Target sequence: MKALTAACLLLLSLLMPAQATEVREVTLEVRGMVCPACPPNVVNALESVEGVTHVAVKLRERLVIVRFDASRTDVEALMQATDDAGYPSSLKE

Starting binder sequence: SFMEFLDRVYDIIKRGLKRDPKRTMRDFQNLINRMKAAGDPNAMSLQYLLEEAYQDFQDEENQ

In silico complex, binder last:
């Protein structure tokens, strides 16, 4: 029982997948991000979208790289969020 | 302009990273923290710029 029980628990842990998230990453171009207050406003808008897990900024290129759970949100919602904040964006990838 | 300012600071950060990445990150983060305390509107943009420069530095190290 002891060795078989331990092996079963180890095998079960290998069968436990990363929980049901579909992580995707997109790059949005935000041409209006040309002022000192612009980057934090864009980032805050994107982070407020349910399902967004990380936002990285390439400020010199006016790009934001958004990592998100595709089962909870999508690119259209991300672009709407930046647009609603006053920063229209377009999909780069 | 703001974009020219970002380009100049990016170059300074990158040169520092090539010489001593740990010291460069510490020194720029300390500067940014003082700018935040002073209410400087450029503080967060420089924070993002520092992170961008560090990521580019790491990507170049992996090439």
């Amino acid at each position: 029982m002891k060795a078989l029980t331990a092996a079963c628990l180890l095998l079960l842990s290998l069968l436990m997948p990363a929980q049901a998230t579909e992580v995707r990453e997109v790059t949005l171009e935000v041409r209006g991000m040309v002022c000192p207050a612009c980057p934090p406003n864009v980032v805050n808008a994107l982070e407020s979208v349910e399902g967004v897990t990380h936002v990285a900024v390439k400020l010199r290129e006016r790009l934001v790289i958004v990592r998100f759970d595709a089962s909870r949100t999508d690119v259209e919602a991300l672009m709407q969020a930046t647009d609603d904040a006053g920063y229209p964006s377009s999909l780069k990838e | 302009s703001f974009m020219e300012f970002l380009d100049r600071v990016y170059d300074i950060i990158k040169r520092g990273l090539k010489r001593d990445p740990k010291r460069t990150m510490r020194d720029f983060q300390n500067l940014i923290n003082r700018m935040k305390a002073a209410g400087d509107p450029n503080a967060m943009s420089l924070q993002y710029l520092l992170e961008e420069a560090y990521q580019d530095f790491q990507d170049e190290e992996n090439q």

The target is the periplasmic component of a mercuric transport protein from Thioalkalivibrio, and the binder is a helical miniprotein of 63 residues. The site has a largely nonpolar side, formed by the target's M33 to P36 loop and the helical A37, P39, P40 and V43. Beside it run V57, K58, L59 and R60, which mix hydrophobic surface with positive charge. The binder meets this site with its first and third helices.

Nothing here is measured in a laboratory: both the structures and the effects of changes are computed. Each step modifies the reference, meaning the best design so far, and is compared with it.

The first step makes L6I and Y10W in helix 1 and N42Y in helix 3, and is predicted to strengthen binding greatly. Each position keeps its target partner: I6 lies against L59, W10 against R60 and Y42 against P36. The larger rings may cover the arginine and proline better, though their contributions are not separated. Binder F2 now also reaches target L59, while binder E52 loses its contacts with target R60 and sits near the like-charged target E61. This variant becomes the reference.

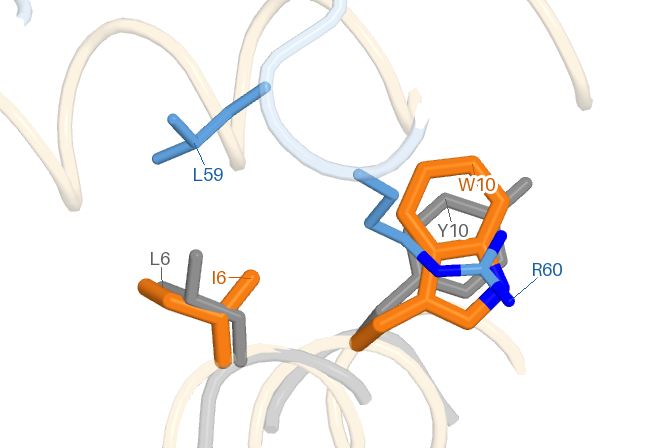
L6I and Y10W beside target L59 and R60, with old side chains in gray, new ones in orange and target residues in blue. Here and below, any dashes link polar atoms that lie close in one sampled model; the text counts only contacts that most of the models share.

Y48N, L49K and E52D, all in helix 3, are predicted to be strongly deleterious. The variant has no reliable docked arrangement, so only the old contacts offer clues. Binder Y48 spans target P39, P40, V43 and V57, a patch that a small asparagine is unlikely to cover, and lysine at 49 would put positive charge beside target R60.

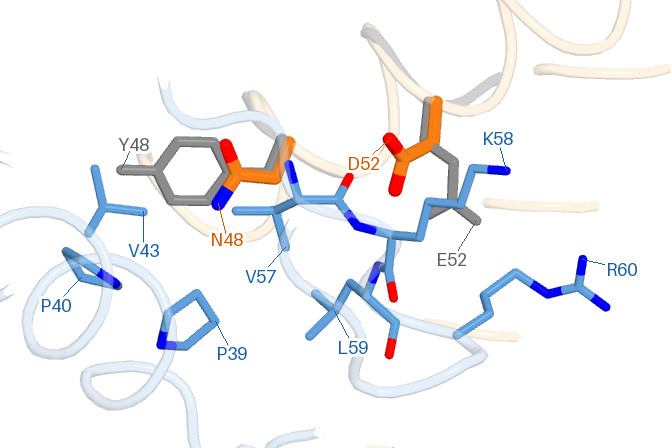
Y48N and E52D, laid onto the reference pose, with target P39, P40, V43 and V57 to R60.

With F2L, M3Q and W10D in helix 1, binding is predicted to weaken sharply. L2 retains target V34, C35 and P36 but misses L59, and Q3 trades contact with target V34 and R60 for a hydrogen bond to target R62. D10 forms a salt bridge with target R60, but binder D7 loses its own, and Y48 slips off target P40 and V43. The new polar contacts apparently do not repay the lost packing.

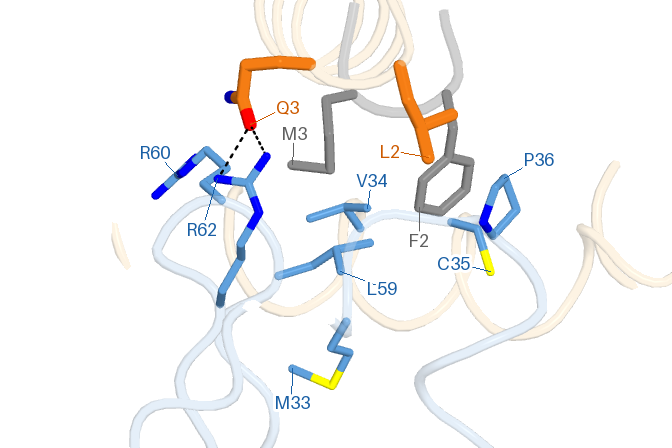
F2L and M3Q near target M33 to P36, L59, R60 and R62.

The next step combines I6M, D7E and Y48M, and is predicted to be highly deleterious. Its placement on the target is uncertain. The changes look mild, but they disturb the contact with target L59, the salt bridge to target R60 and the ring over the target's P39 to V57 patch all at once.

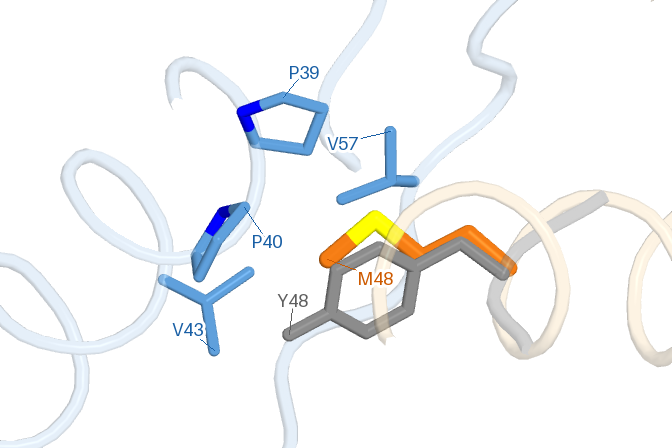
Y48M with target P39, P40, V43 and V57.

F2Y, I6L and Y48F together are predicted to be neutral, and the reference stays. F48 covers the same target residues as the tyrosine, suggesting that the hydroxyl is dispensable. Y2 stays on the target's V34 to P36 loop but leaves L59, L6 touches target L59 and R60, and binder S45 loses its hydrogen bond to the backbone of target P36. Gains and losses may be cancelling.

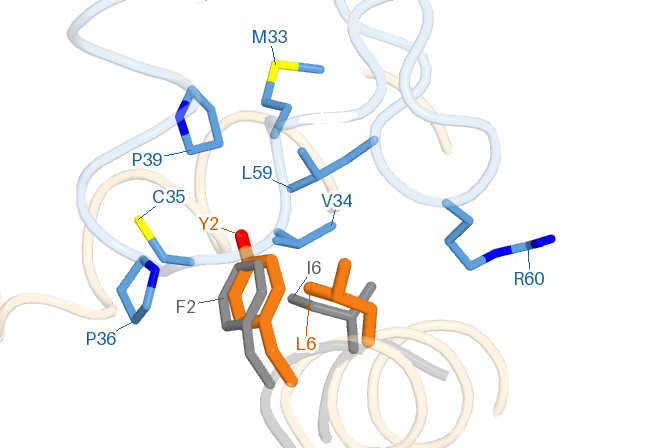
F2Y and I6L beside target M33 to P36, P39, L59 and R60.

M3K alone is predicted to weaken binding. The methionine rests on target V34 and R60, whereas the lysine finds no lasting partner. Binder I6 gains contact with that arginine, but D7 loses its salt bridge to it. A positive side chain probably suits neither the valine nor the arginine.

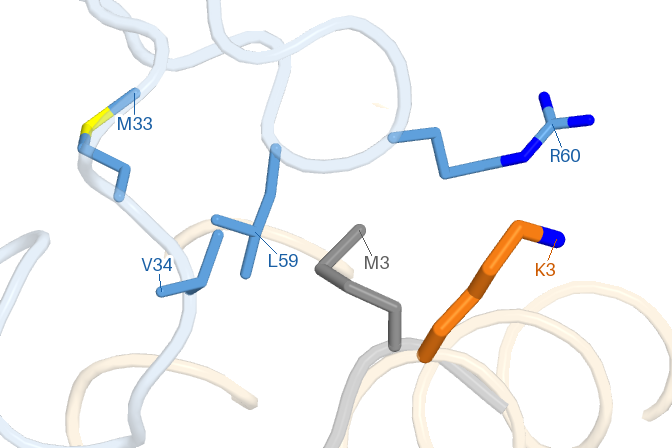
M3K with target M33, V34, L59 and R60.

A strongly deleterious effect is predicted for F2L, P41S and S45T. L2 holds only target V34 and C35, giving up P36 and L59. In the binder's loop, S41 merely grazes target P36, while T45 keeps the backbone hydrogen bond and adds contact with target P39. The shorter reach at position 2 is a plausible cause, though it is not isolated.

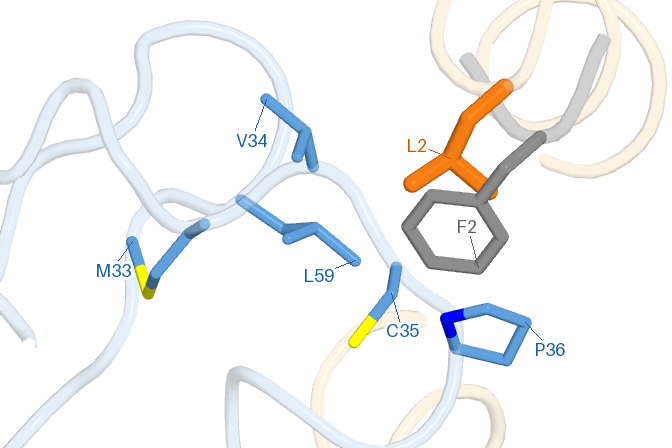
F2L against target M33 to P36 and L59.

F2V, M3V and S45A are predicted to weaken binding severely, and no dependable complex emerges. Valines would offer less surface to the target's V34 to P36 loop, and alanine lacks the hydroxyl with which binder S45 bonds to the backbone of target P36.

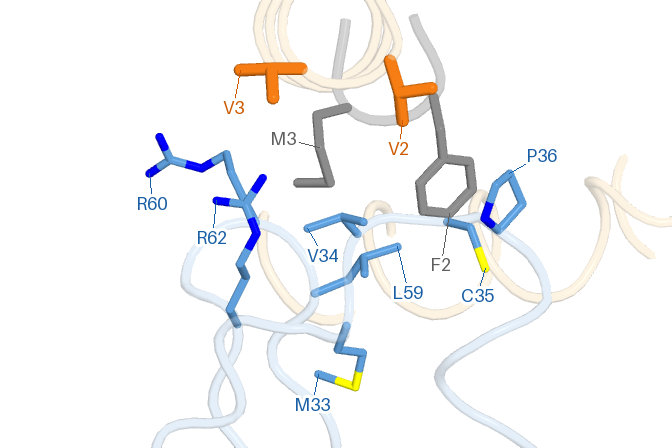
F2V and M3V near target M33 to P36, L59, R60 and R62.

The combination of D7L, L49Y and E52D is predicted to be very deleterious. The binding geometry is unresolved, but leucine cannot keep D7's salt bridge to target R60, and tyrosine at 49 may crowd the same arginine. The shorter D52 may also miss the backbone of target L59, to which E52 hydrogen bonds.

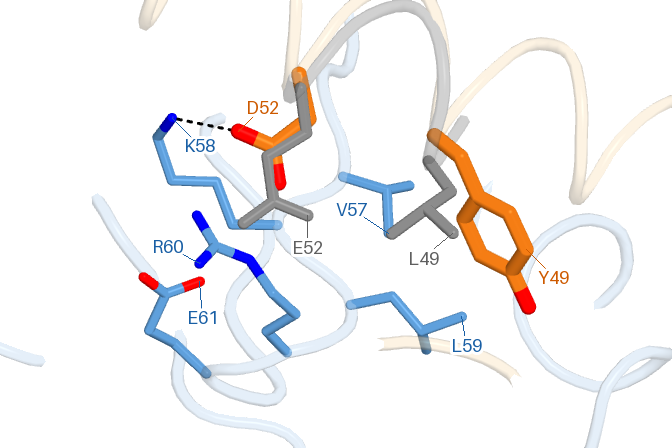
E52D and L49Y along target V57 to E61.

Changing only M44V, in helix 3, is predicted to be deleterious. Both side chains lie against target P40, so the contacts do not explain the difference. Valine's shorter reach or lower helix propensity could be responsible.

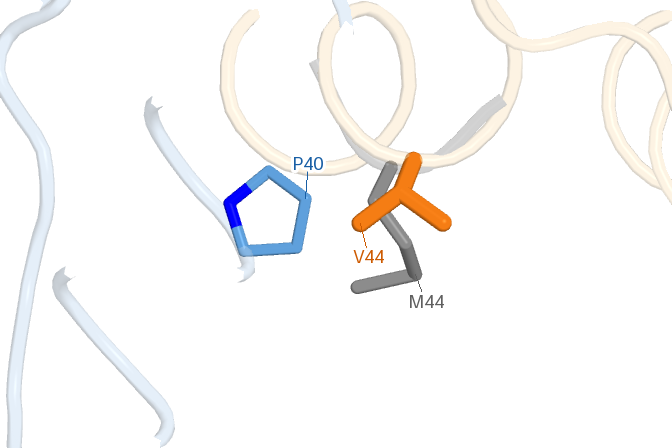
M44V beside target P40.

I6L, P41I and Y42Q are together predicted to weaken binding substantially. L6 still meets target L59, and both I41 and Q42 sit against target P36, but binder F2 loses target L59. Glutamine may also cover the proline less well than a flat ring does.

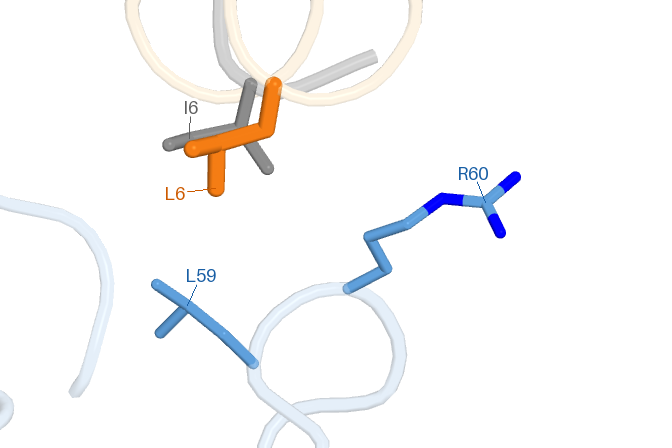
I6L with target L59 and R60.

On its own, I6L is predicted to weaken binding. Leucine keeps the contact with target L59, yet binder F2 again loses its own. Isoleucine's shape seems to let both binder residues share that leucine. This cost also suggests that F2Y or Y48F compensated in the earlier neutral combination.

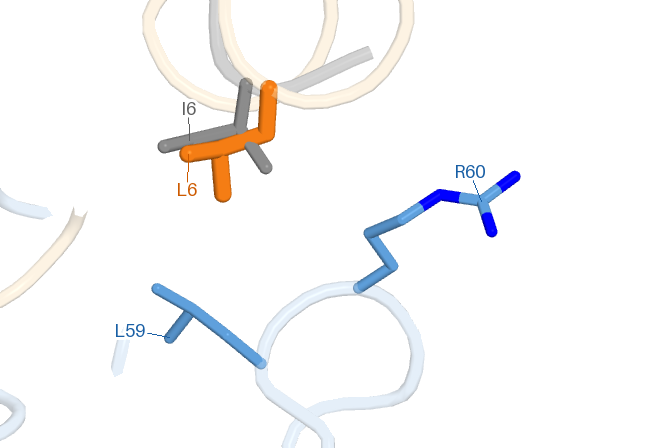
The single change I6L beside target L59 and R60.

I13M and K14M in helix 1, with P41V in the loop, are predicted to be beneficial. Positions 13 and 14 have no persistent target contact before or after. V41, however, settles against target P36 and A37, which the proline only brushes. This added nonpolar contact is the visible explanation, though the methionines could act indirectly. All three changes pass into the new reference.

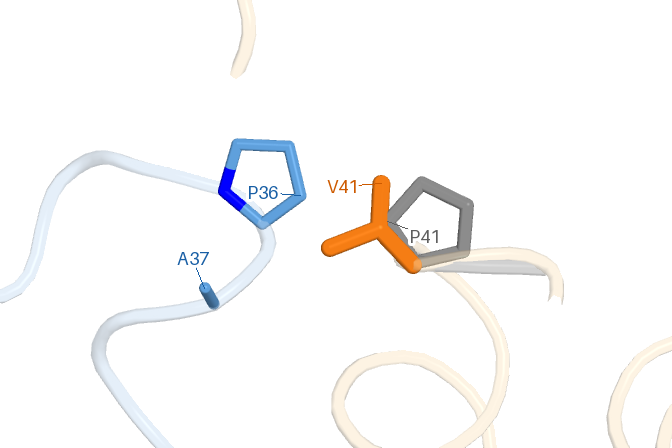
P41V with target P36 and A37.

For F2M, Y48I and E52D, the prediction is much weaker binding. The variant cannot be placed with confidence. It removes the broad rings that cover the target's V34 to P36 loop and its P39, P40, V43 and V57 patch, while keeping a negative charge at binder position 52.

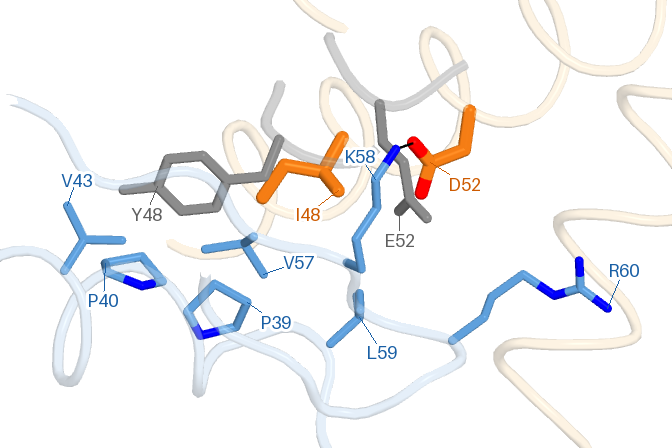
E52D and Y48I with target P39, P40, V43 and V57 to R60.

I6S, D7G and V41L are predicted to be severely deleterious, leaving no trustworthy arrangement to inspect. Serine would strip hydrophobic contact from target L59, and glycine removes the salt bridge to target R60 and may loosen helix 1. The effect of leucine at 41 cannot be separated from these.

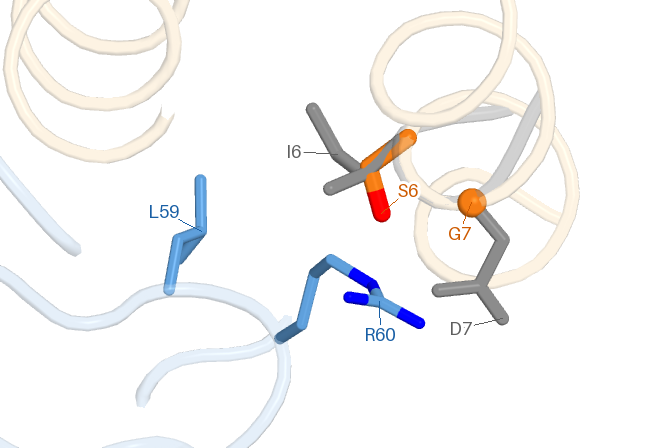
I6S and D7G, laid onto the reference pose, beside target L59 and R60.

The single change E52A is predicted to strengthen binding. The glutamate lies against target K58 and hydrogen bonds to the backbone of target L59, but it also sits close to target E61. Alanine gives up those contacts and only skims target V57. Relief of charge repulsion, perhaps with better helix stability, seems to outweigh the lost bond. A52 is carried into the reference.

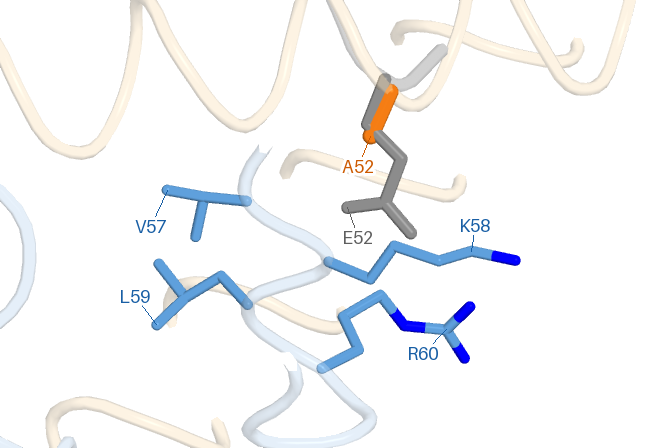
E52A beside target V57, K58, L59 and R60.

I6M by itself is predicted to be strongly deleterious. The isoleucine's contact with target L59 gives way to a complex with no well-defined geometry. Since leucine alone also falls short, the position appears to need a particular compact, branched shape as well as hydrophobicity. This change could account for much of the earlier loss with D7E and Y48M.

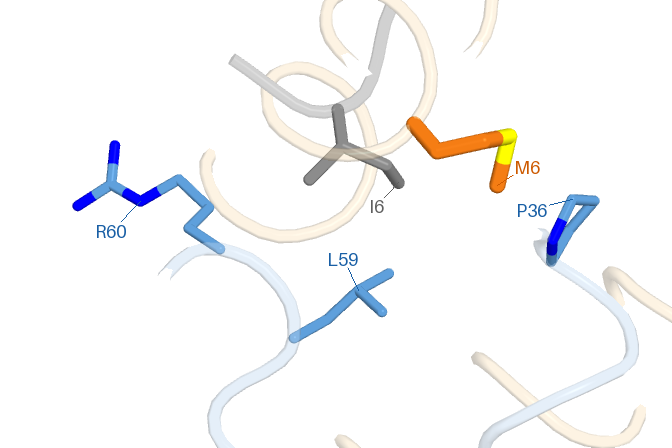
I6M near target P36, L59 and R60.

Binding is predicted to weaken with Y48E. The glutamate leaves target P39, P40 and V43, keeps V57, and gains contact with K58 and a hydrogen bond to the L59 backbone. Binder M44 extends onto target P39 and V43, while S45 loses its bond to target P36. These replacement contacts may cushion the loss, but they do not appear to match the ring.

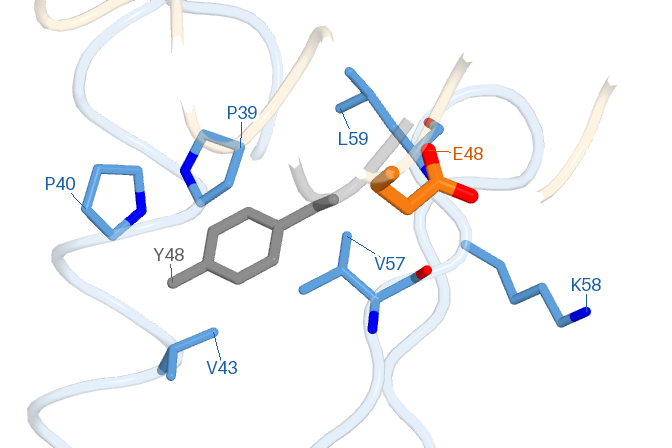
Y48E with target P39, P40, V43, V57, K58 and L59.

W10Y, K36M and M44Q, one in each binder helix, are predicted to be deleterious. Y10 still lies on target R60 and Q44 on target P40, while binder position 36 stays clear of the target. Binder D56 even gains a salt bridge to target K58. The contacts do not explain the decline, though a smaller ring at 10 and a polar group at 44 are candidates.

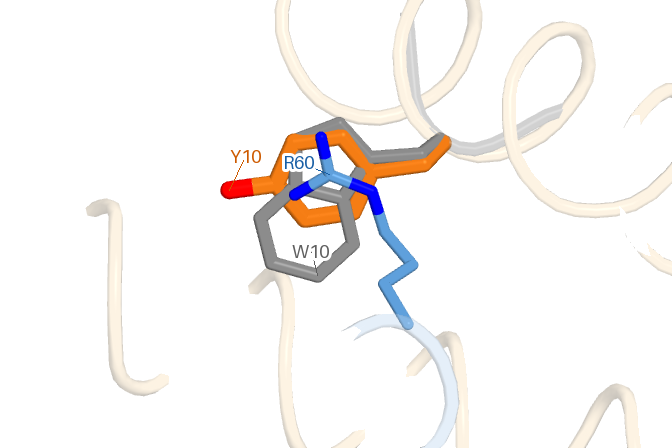
W10Y against target R60.

The best design overall is the reference reached with E52A. It carries L6I, Y10W, I13M, K14M, P41V, N42Y and E52A, has a confidently modelled interface, and is predicted to bind far more strongly than the start.

Final binder sequence: SFMEFIDRVWDIMMRGLKRDPKRTMRDFQNLINRMKAAGDVYAMSLQYLLEAAYQDFQDEENQ

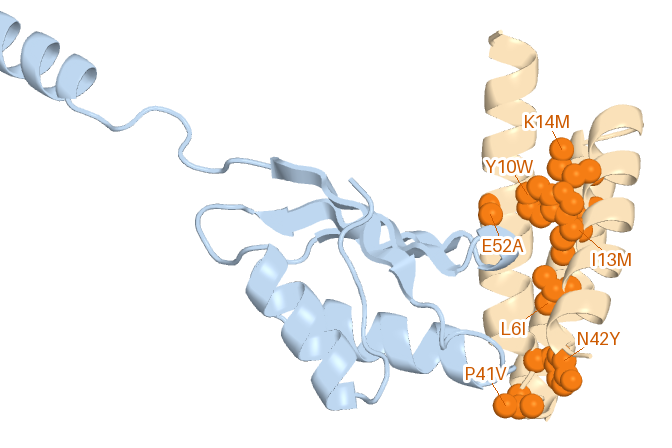
The whole final complex, with the target pale blue, the binder pale orange and side chains that differ from the start as orange spheres.

Against this target, the predictions favor broad nonpolar coverage. An aromatic ring at binder position 2 suits the target's V34 to P36 loop, and another at 48 suits its P39, P40, V43 and V57 patch. Target L59 is best met by isoleucine at 6, with methionine preferred at 3 beside target V34 and R60, and at 44 on target P40. Around target R60, the favored design places W10, L49 and the salt-bridging D7, and around target P36 it places V41, Y42 and the hydrogen-bonding S45, although these positions are varied only in combination.

The predictions favor alanine over glutamate at binder position 52, near target E61. They disfavor lysine at 3, valine at 44, leucine or especially methionine at 6, and trading the ring at 48 for a charge. An added salt bridge or hydrogen bond is no assurance of stronger predicted binding, particularly when it comes at the expense of nonpolar packing.